# A Notebook on a Three-Sided Grip: Redesigning a Minibinder for a DUF2188 Protein

The target is a DUF2188 domain-containing protein from Hyphomicrobiales; the sequence used may be only one domain of it. The binder is a 70-residue helical minibinder. All structures and outcomes here are computed, not measured: each reported effect rests on how favorably a structure prediction model rates the interface. Whether any of these designs binds in reality is unknown.

Target sequence: MPIYRLEPVDRDSPHWQRSWHRDVCLVGAASEAEARELAAAVFDQVVRHQGREPLVAPWSNKDLVTCTEADSVPDHMAEGMVALPDGLGGWQLRGQGVDSTEIDS

Starting design: SSKSIMLSLFKYLIKNKVSFKKVKKLFKKYLKEQGVDEQDIKKFFFNLEYYYGNNEERAIEILEDFFELQ

Predicted complex (target, then binder):
Amino acid sequence: MPIYRLEPVDRDSPHWQRSWHRDVCLVGAASEAEARELAAAVFDQVVRHQGREPLVAPWSNKDLVTCTEADSVPDHMAEGMVALPDGLGGWQLRGQGVDSTEIDS
Amino acid sequence: SSKSIMLSLFKYLIKNKVSFKKVKKLFKKYLKEQGVDEQDIKKFFFNLEYYYGNNEERAIEILEDFFELQ
């Protein structure tokens, strides 16, 4: 099962207004296209365009986000999961299905 | 306006590091009452949680951006 590393390029681009997360992430997916779709599904933000220039969804844009297979992955990372930097050189795992993980209360 | 009041309250809670579970419970109800789409609410809190307690400036930016859309 592939794990992809998606890394922002040009974080000063105004297109990043369309995204909650603006840093590197790992995505478990069968292909680059699926990895980008999953990242967009969890991170893209709808932005009102009245009086503003059109903004491009960054995660699906190859000019704004590079996508490579990850060399090192956290334990227990699976298809459909996203990993975010933990600030300590490691990763925090998040499931795509927030509904399926809400039972851990 | 009620939107401005709730934004100020939410910022206050973030700055005082009230537990994310409590903040989420309080404002999830408010957002549902305002007619915000459930998937947008889930997505907002999924992203906010990552920054909550770790990056106050970014958490506030995310909050402000979300409220601007509403």

In the starting model, the binder lays helices 3 and 4 against the target. On helix 3, Lys43 hydrogen-bonds to the backbone of target Ala41 and Asp44, while Asn47 rests on target Trp20 and hydrogen-bonds to the backbone of target Val42. Phe46 sits by target Val42 and Arg94. Tyr50 packs among target His21, Leu84, Pro85 and Gln92, and also hydrogen-bonds to the backbone of Pro85. Neighboring Tyr51 hydrogen-bonds to target His21. On helix 4, Arg58 lies close to target Arg22, Ile62 and Phe66 pack on target Trp20, and Leu69 covers target residues Gln45 to Arg48.

Each candidate below changes the best design so far, which at first is this one.

## 1. Four replacements on helices 3 and 4

This candidate carries Lys43Ile, Asn47Leu and Tyr50Glu on helix 3, with Arg58Asp on helix 4. A large predicted loss follows, and the best design so far stays as it is. All four original side chains touch the target, and the model no longer settles on a docked arrangement it trusts. One likely contributor is Tyr50Glu, since glutamate has neither the ring nor the hydroxyl that tyrosine brings to target Leu84 and Pro85. The four effects cannot be separated.

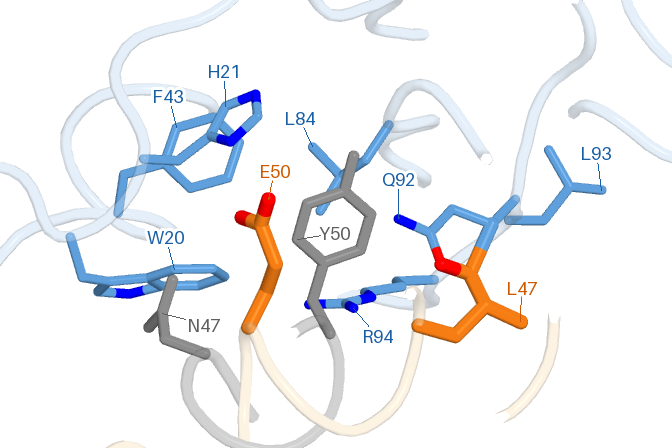
Close-up of Tyr50Glu and Asn47Leu, with old side chains in gray, new ones in orange and target residues, including Trp20, Leu84 and Gln92, in blue. Throughout, dashed lines are the polar contacts of just the one model drawn; only those that persist from model to model count as bonds in the text.

## 2. Asn47 and Leu69

Here Asn47Asp, in the middle of helix 3, joins Leu69Met, near the end of helix 4. The pair is predicted to be severely damaging, so neither replacement is kept. Asn47 had rested on target Trp20 and bonded to the backbone of Val42; Leu69 had covered the target's Gln45–Arg48 loop. Neither new contact is modelled with confidence. Aspartate puts a negative charge beside a largely hydrophobic tryptophan, which may hurt, but the pair doesn't show which replacement matters more.

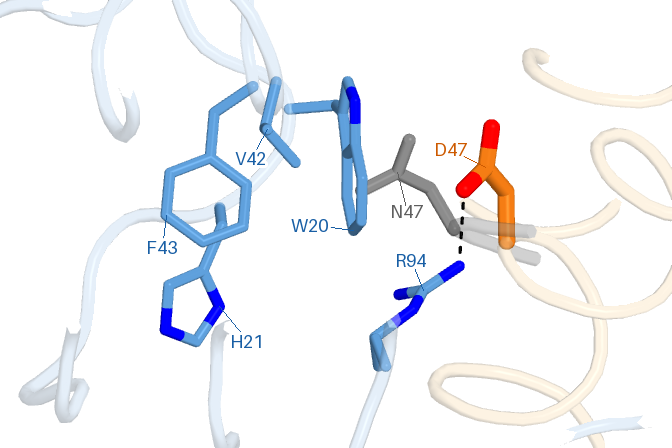
Close-up of Asn47Asp near target Trp20, Val42 and Phe43.

## 3. Asn47, Asn55, Arg58 and Asp65

The replacements are Asn47Phe on helix 3, Asn55Asp in the loop before helix 4, and Arg58Trp and Asp65Asn on helix 4. Together they bring a predicted gain, and all four are carried forward.

Phe47 gives up the hydrogen bond to Val42 but packs on target Trp20 and Phe43. Asp55, where asparagine had no steady contact, forms a salt bridge with target Arg22. Trp58 keeps the hydrogen bond to the backbone of Trp20 and packs on target Trp16 and Arg22. Asn65 makes only slight contact. The binder also shifts: Lys43 now packs on Trp20 and bonds to the backbone of Val42 rather than Asp44, while Phe46 loses its contact with Val42 and its own backbone's bond to Arg94. A plausible reason for the gain is charge: a positive side chain near Arg22 is gone, and a negative one has arrived.

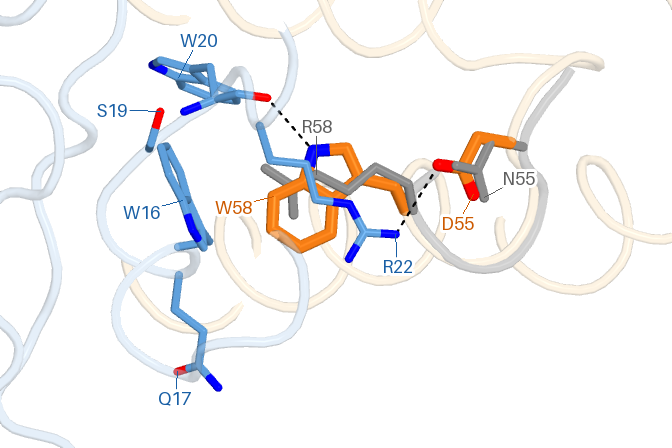
Close-up of Arg58Trp and Asn55Asp by target Trp16, Trp20 and Arg22, with the old binder laid onto the new pose.

## 4. Lys24, Tyr50, Phe66 and Glu68

This candidate combines Lys24Ile on helix 2, Tyr50Phe on helix 3, and Phe66Tyr and Glu68Lys on helix 4. It underperforms the best design so far in silico by a wide margin and is set aside. Position 24 has no steady target contact before or after, and Tyr66 still packs on target Trp20. Lys68 loses a faint contact with target Arg48 and Gln50. Phe50 keeps all of its packing but cannot make tyrosine's hydrogen bond to the backbone of Pro85. That missing bond is the clearest change, though not an isolated one.

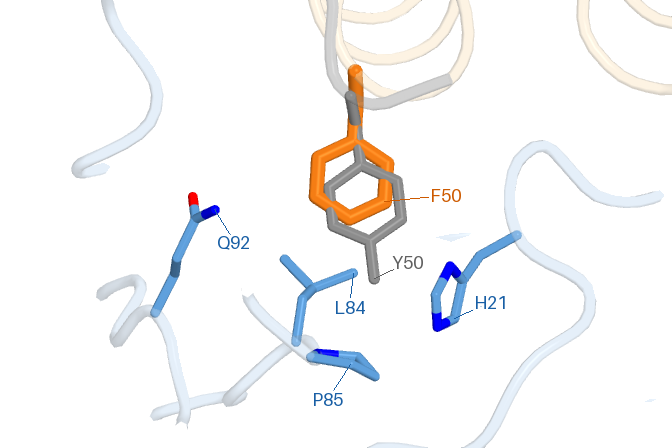
Close-up of Tyr50Phe among target His21, Leu84, Pro85 and Gln92.

## 5. Tyr50 and Phe66

Tyr50Asn on helix 3 is paired with Phe66Thr on helix 4. The pair is expected to hurt badly, and the best design so far stands. Tyr50 had packed against target His21, Leu84, Pro85 and Gln92, and Phe66 against target Trp20; neither replacement is placed with confidence. Both swap an aromatic ring for a small polar side chain, which probably leaves hydrophobic target surface poorly covered.

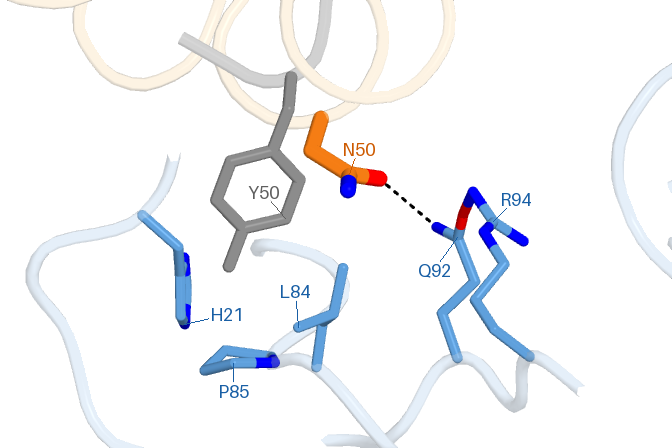
Close-up of Tyr50Asn near target His21, Leu84, Pro85 and Gln92.

## 6. Phe47 and Tyr50

Phe47Leu and Tyr50Phe, both on helix 3, are tried together. The result is another large predicted loss, and neither is adopted. Phe47 had packed on target Trp20 and Phe43, while Tyr50 had combined packing with its bond to the backbone of Pro85. The model is now unsure of the whole arrangement. As in candidate 4, Phe50 lacks the hydroxyl needed for that bond, a likely part of the problem, but leucine at 47 may contribute too.

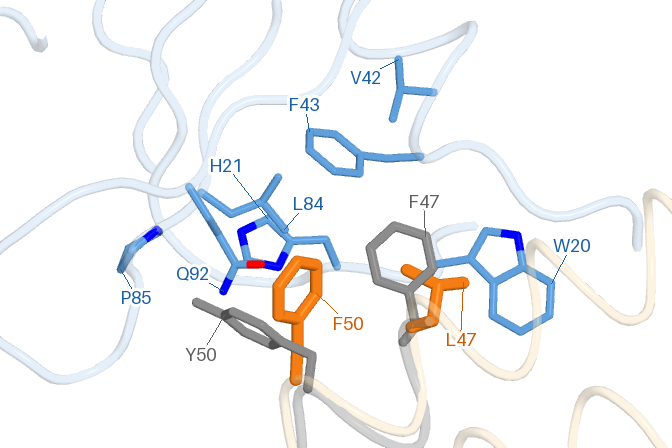
Close-up of Tyr50Phe and Phe47Leu near target Trp20, Phe43 and Pro85, with the variant laid onto the earlier design's pose.

## 7. Tyr50 and Leu69

Tyr50Arg on helix 3 comes with Leu69Ala near the end of helix 4. This candidate is predicted to be strongly harmful, so the best design so far is unchanged. Arginine replaces the tyrosine that sat by target Leu84 and Pro85, and alanine replaces the leucine that covered target Gln45, Val46 and Val47. No dependable contact is modelled for either. Alanine is simply smaller and can cover less surface, while arginine brings charge in place of a ring; either could explain the loss.

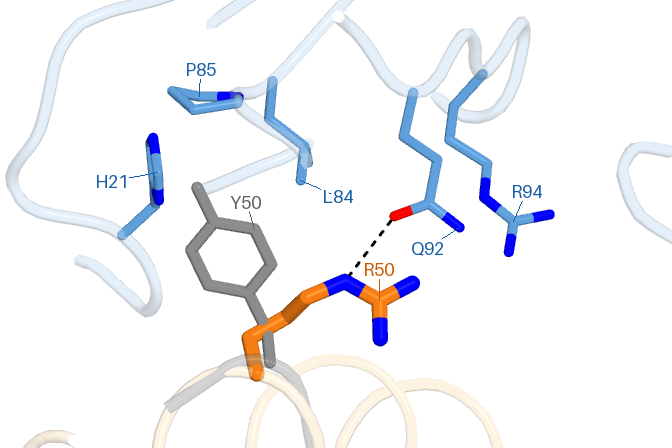
Close-up of Tyr50Arg near target Leu84, Pro85, Gln92 and Arg94.

## 8. Phe46, Tyr51 and Glu57

Phe46Gly and Tyr51Phe on helix 3 are joined by Glu57Tyr on helix 4. In silico the trio falls far behind the best design so far and is dropped. Phe46 had packed on target Leu84 and Arg94. Tyr51 had packed on target His21, bonded to it, and bonded to the backbone of Arg22. Glu57 had no steady contact. Glycine has no side chain to fill the space left by phenylalanine, a probable cause, though Phe51 also loses its hydroxyl.

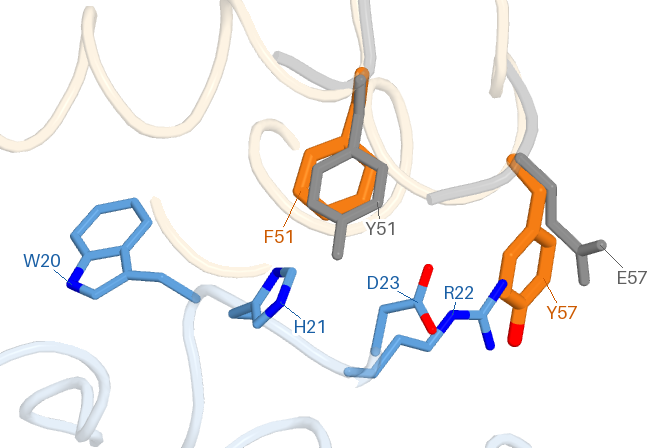
Close-up of Tyr51Phe and Glu57Tyr near target His21, Arg22 and Asp23, with the variant laid onto the earlier design's pose.

## 9. Phe46, Phe47, Tyr51 and Glu68

Phe46Met, Phe47Ile and Tyr51Asp alter helix 3, and Glu68His alters helix 4. The predicted loss is large, and the best design so far remains in place. The first three positions had packed on target Leu84 and Arg94, on Trp20 and Phe43, and on His21; Glu68 made only slight contact. Confidence in the docked pose disappears. Three aromatic side chains vanish at once, which likely strips away much of helix 3's grip, but no single replacement can be blamed.

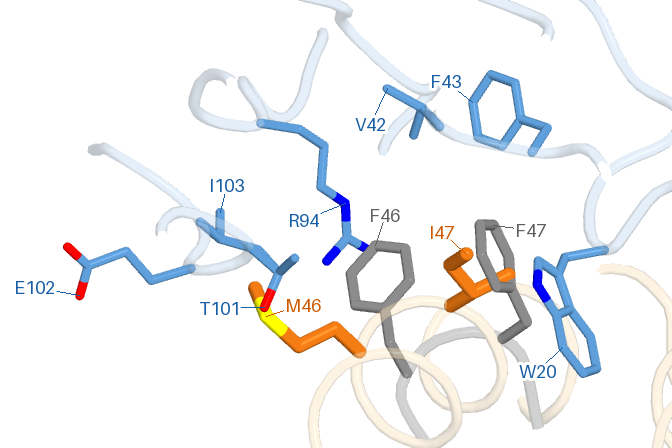
Close-up of Phe47Ile and Phe46Met near target Trp20, Phe43 and Arg94.

## 10. Phe47, Trp58, Asn65 and Leu69

Phe47Asn on helix 3 is combined with Trp58Gln, Asn65Ser and Leu69Asn on helix 4. The set is predicted to be heavily damaging and is not kept. This time the contacts can be read, although the binder shifts. Asn47 stays on target Trp20 and bonds to the backbone of Val42, but loses Phe43. Gln58 hardly reaches Trp20. Ser65 bonds to target Gln45, and Asn69 to the backbone of Val46. Several hydrogen bonds thus appear while packing shrinks, suggesting that polar contacts do not make up for lost hydrophobic cover here.

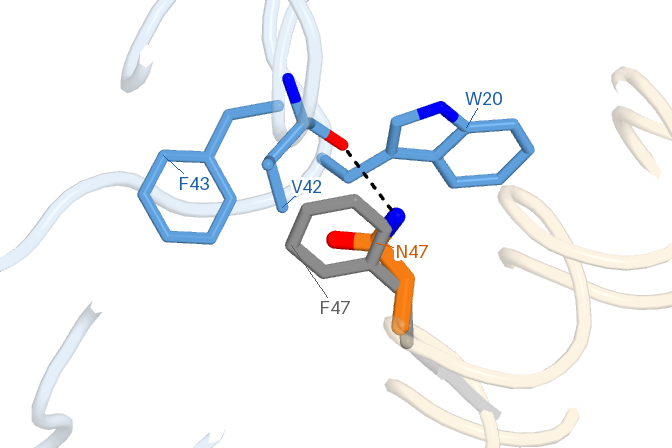
Close-up of Phe47Asn near target Trp20, Val42 and Phe43, with the old binder laid onto the new pose.

## 11. Lys24 and Glu57

Lys24His on helix 2 is paired with Glu57Asp on helix 4. Both are predicted to be tolerated: the outcome is about the same, and the best design so far is retained. Neither position has a steady target contact before or after, which probably explains the lack of effect.

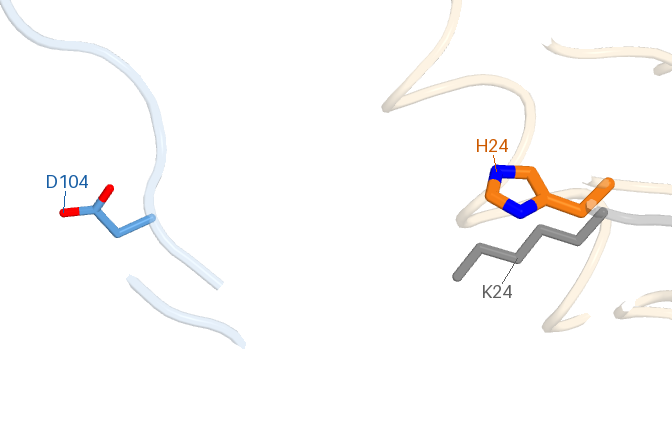
Close-up of Lys24His, with target Asp104 drawn.

## 12. Lys24, Phe46 and Tyr51

Lys24Arg on helix 2 accompanies Phe46Tyr and Tyr51Phe on helix 3. This candidate is expected to hurt severely, and nothing is carried forward. Phe46 had packed on target Leu84 and Arg94, while Tyr51 had bonded to target His21 and to the backbone of Arg22. The new contacts are not confidently modelled. Phe51 keeps a ring but has no hydroxyl for those bonds, a plausible weakness; the added hydroxyl at 46 may matter as well.

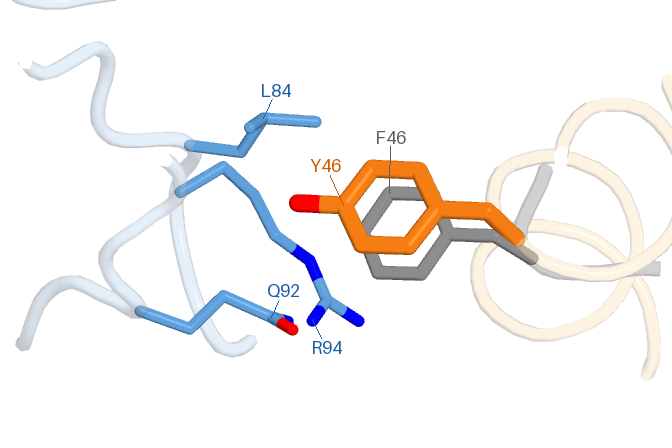
Close-up of Phe46Tyr near target Leu84, Gln92 and Arg94, with the variant laid onto the earlier design's pose.

## 13. Phe44 and Leu69

Phe44Tyr on helix 3 meets Leu69Phe near the end of helix 4. A plain predicted loss results, and the best design so far holds. Tyr44 still packs on target Trp20. Phe69 leaves target Gln45 and Val46, keeps Val47 and adds Arg48. Elsewhere, Lys43 gains target Val98, but Phe66 loses Trp20. The bulkier ring at 69 may fit this loop less well than leucine.

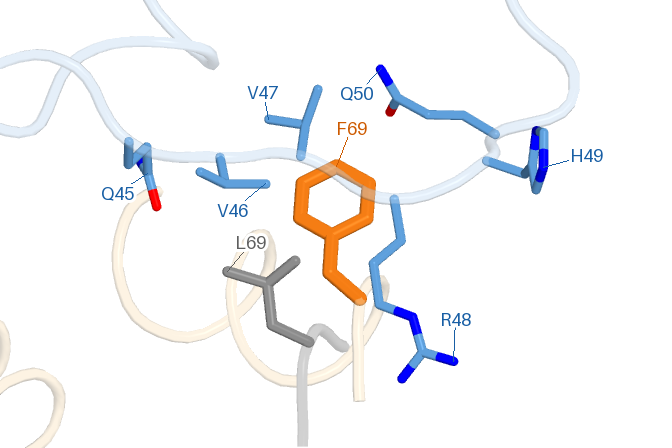
Close-up of Leu69Phe near target Gln45, Val46, Val47 and Arg48.

## 14. Phe46, Tyr50 and Tyr51

Three replacements fall on helix 3: Phe46Lys, Tyr50His and Tyr51Asn. They are predicted to be very harmful, and the best design so far is untouched. The original trio had covered target Leu84 and Arg94, the His21–Pro85–Gln92 area, and His21 with the backbone of Arg22. None of the new side chains is placed reliably. Lysine at 46 would bring a positive charge toward positive Arg94, one likely source of trouble among three.

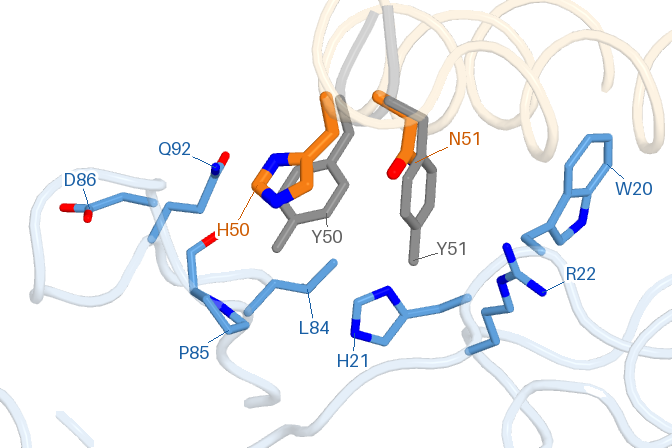
Close-up of Tyr50His and Tyr51Asn near target His21, Arg22 and Pro85, with the variant laid onto the earlier design's pose.

## 15. Phe46, Phe47 and Glu68

Phe46Leu and Phe47Leu on helix 3 are tried with Glu68Asn on helix 4. The candidate underperforms in silico, plainly but not drastically, and is left behind. Leu46 still packs on target Leu84 and Arg94; Leu47 keeps Trp20 and Phe43 and adds His21; Asn68 packs on Arg48. Lys42 even gains a salt bridge with target Asp99. Tyr50, however, trades its bond to the backbone of Pro85 and its packing on Gln92 for contacts with Asp23 and Asp86. That indirect change at Tyr50 may account for the loss.

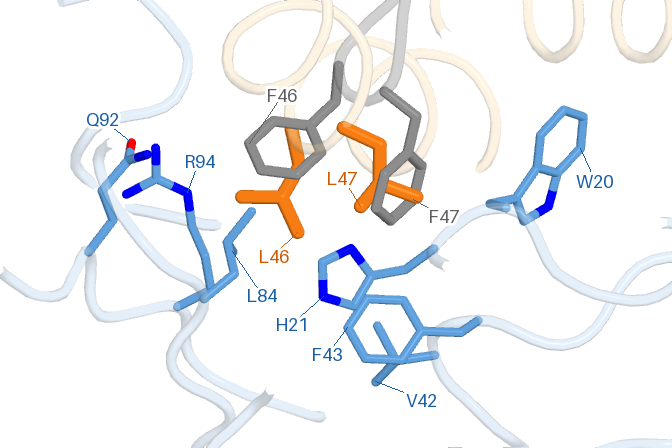
Close-up of Phe47Leu and Phe46Leu near target Trp20, Phe43, Leu84 and Arg94.

## 16. Lys32, Asn54 and Glu61

Lys32Glu on helix 2, Asn54Arg in the loop before helix 4, and Glu61Gln on helix 4 make up this candidate. It outperforms the best design so far in silico, and all three replacements are carried forward. Position 32 has no steady target contact in either version, and Gln61 loses only a faint touch on target Gln17. Arg54 is the visible newcomer: its side chain hydrogen-bonds to the backbone of target Asp86, where asparagine had reached nothing steadily. This bond may help, though the gain belongs to the set.

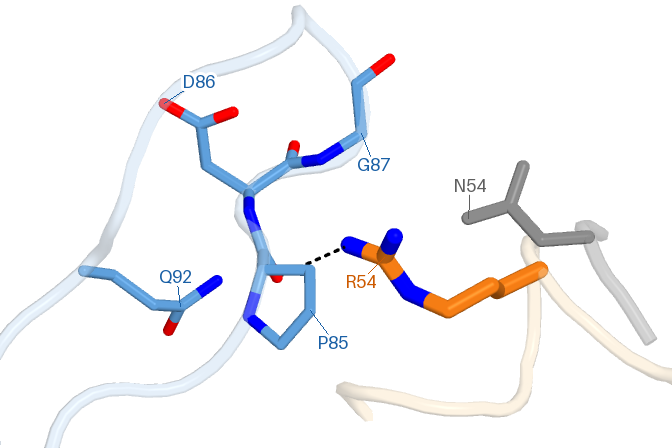
Close-up of Asn54Arg near target Pro85, Asp86 and Gly87.

## 17. Phe27 and Gln39

Phe27Leu on helix 2 is paired with Gln39Lys at the start of the helix 3 region. The pair brings a predicted gain, and both replacements join the best design so far. Position 27 has no steady target contact before or after. Gln39 had brushed target Glu102; Lys39 brushes Asp99 instead. A positive charge near acidic residues is reasonable chemistry, but contacts this slight do not really explain the result.

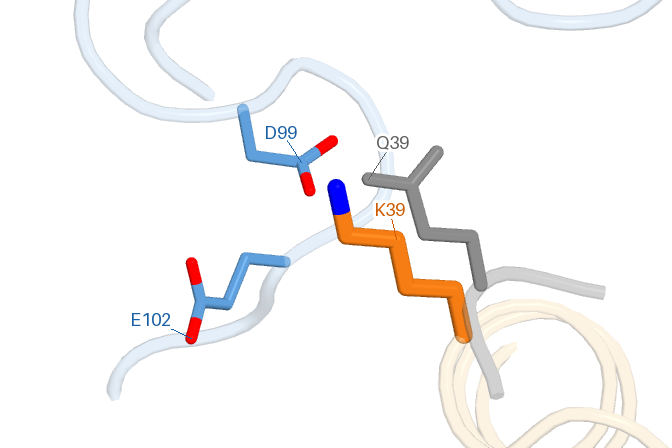
Close-up of Gln39Lys near target Asp99 and Glu102.

## 18. Phe44 and Trp58

Phe44Val on helix 3 is combined with Trp58His on helix 4. A plain loss is predicted, so the best design so far stays. Val44 still packs on target Trp20. His58 bonds to the backbone of target Ser19 and Trp20 and keeps Arg22, but loses Trp16. Asn65 gains packing on Gln45, while Glu68 loses its backbone's bond to Arg48. Both new side chains are smaller, and reduced cover is a likely reason.

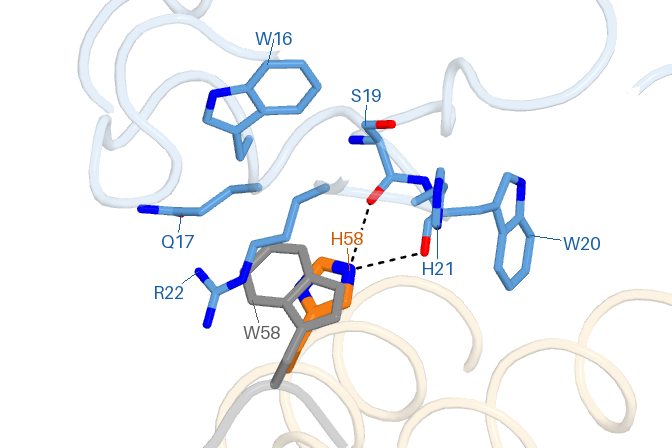
Close-up of Trp58His near target Trp16, Ser19, Trp20 and Arg22.

## The final design

The overall best is the candidate from entry 17. It is predicted to be a large improvement on the starting design, with a confidently modelled interface.

Final design: SSKSIMLSLFKYLIKNKVSFKKVKKLLKKYLEEQGVDEKDIKKFFFFLEYYYGRDEEWAIQILENFFELQ

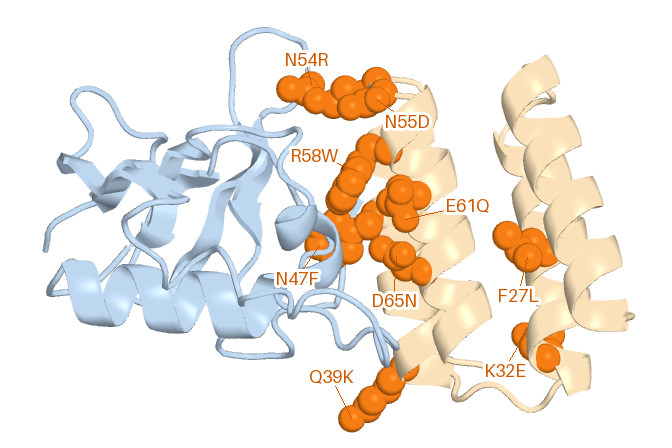
The whole final complex, with the target in pale blue, the binder in pale orange and the side chains that differ from the start as orange spheres.

## What this target wants from a binder

The predictions favor an aromatic helix 3 centered on Tyr50. Every candidate that replaces Tyr50 loses heavily, always alongside other changes. Phenylalanine preserves the packing but not the bond to the backbone of Pro85, so both ring and hydroxyl appear worth keeping. Tyr51 follows the same pattern beside target His21 and Arg22.

At 46 and 47, phenylalanine is favored against target Leu84 and Arg94, and against Trp20 and Phe43. Leucine at both keeps much of the contact yet still scores worse as part of a set. Phe44 also seems best left alone, on thinner evidence.

On helix 4, position 58 favors a broad tryptophan over target Trp16 and Arg22, and position 69 favors leucine against the Val46–Val47 loop. Larger, smaller and polar side chains at 69 all appear in losing sets. In the connecting loop, an acid at 55 suits target Arg11 and Arg22, and an arginine at 54 can reach the backbone of Asp86; both arrived in winning groups, so their individual shares remain unknown.

The predictions advise against trading hydrophobic cover for scattered hydrogen bonds, or placing positive charge near target Arg22 or Arg94. Positions without steady contact, such as 24 and 57, seem freer to vary, but the gain from entry 17 shows that contacts alone do not explain everything.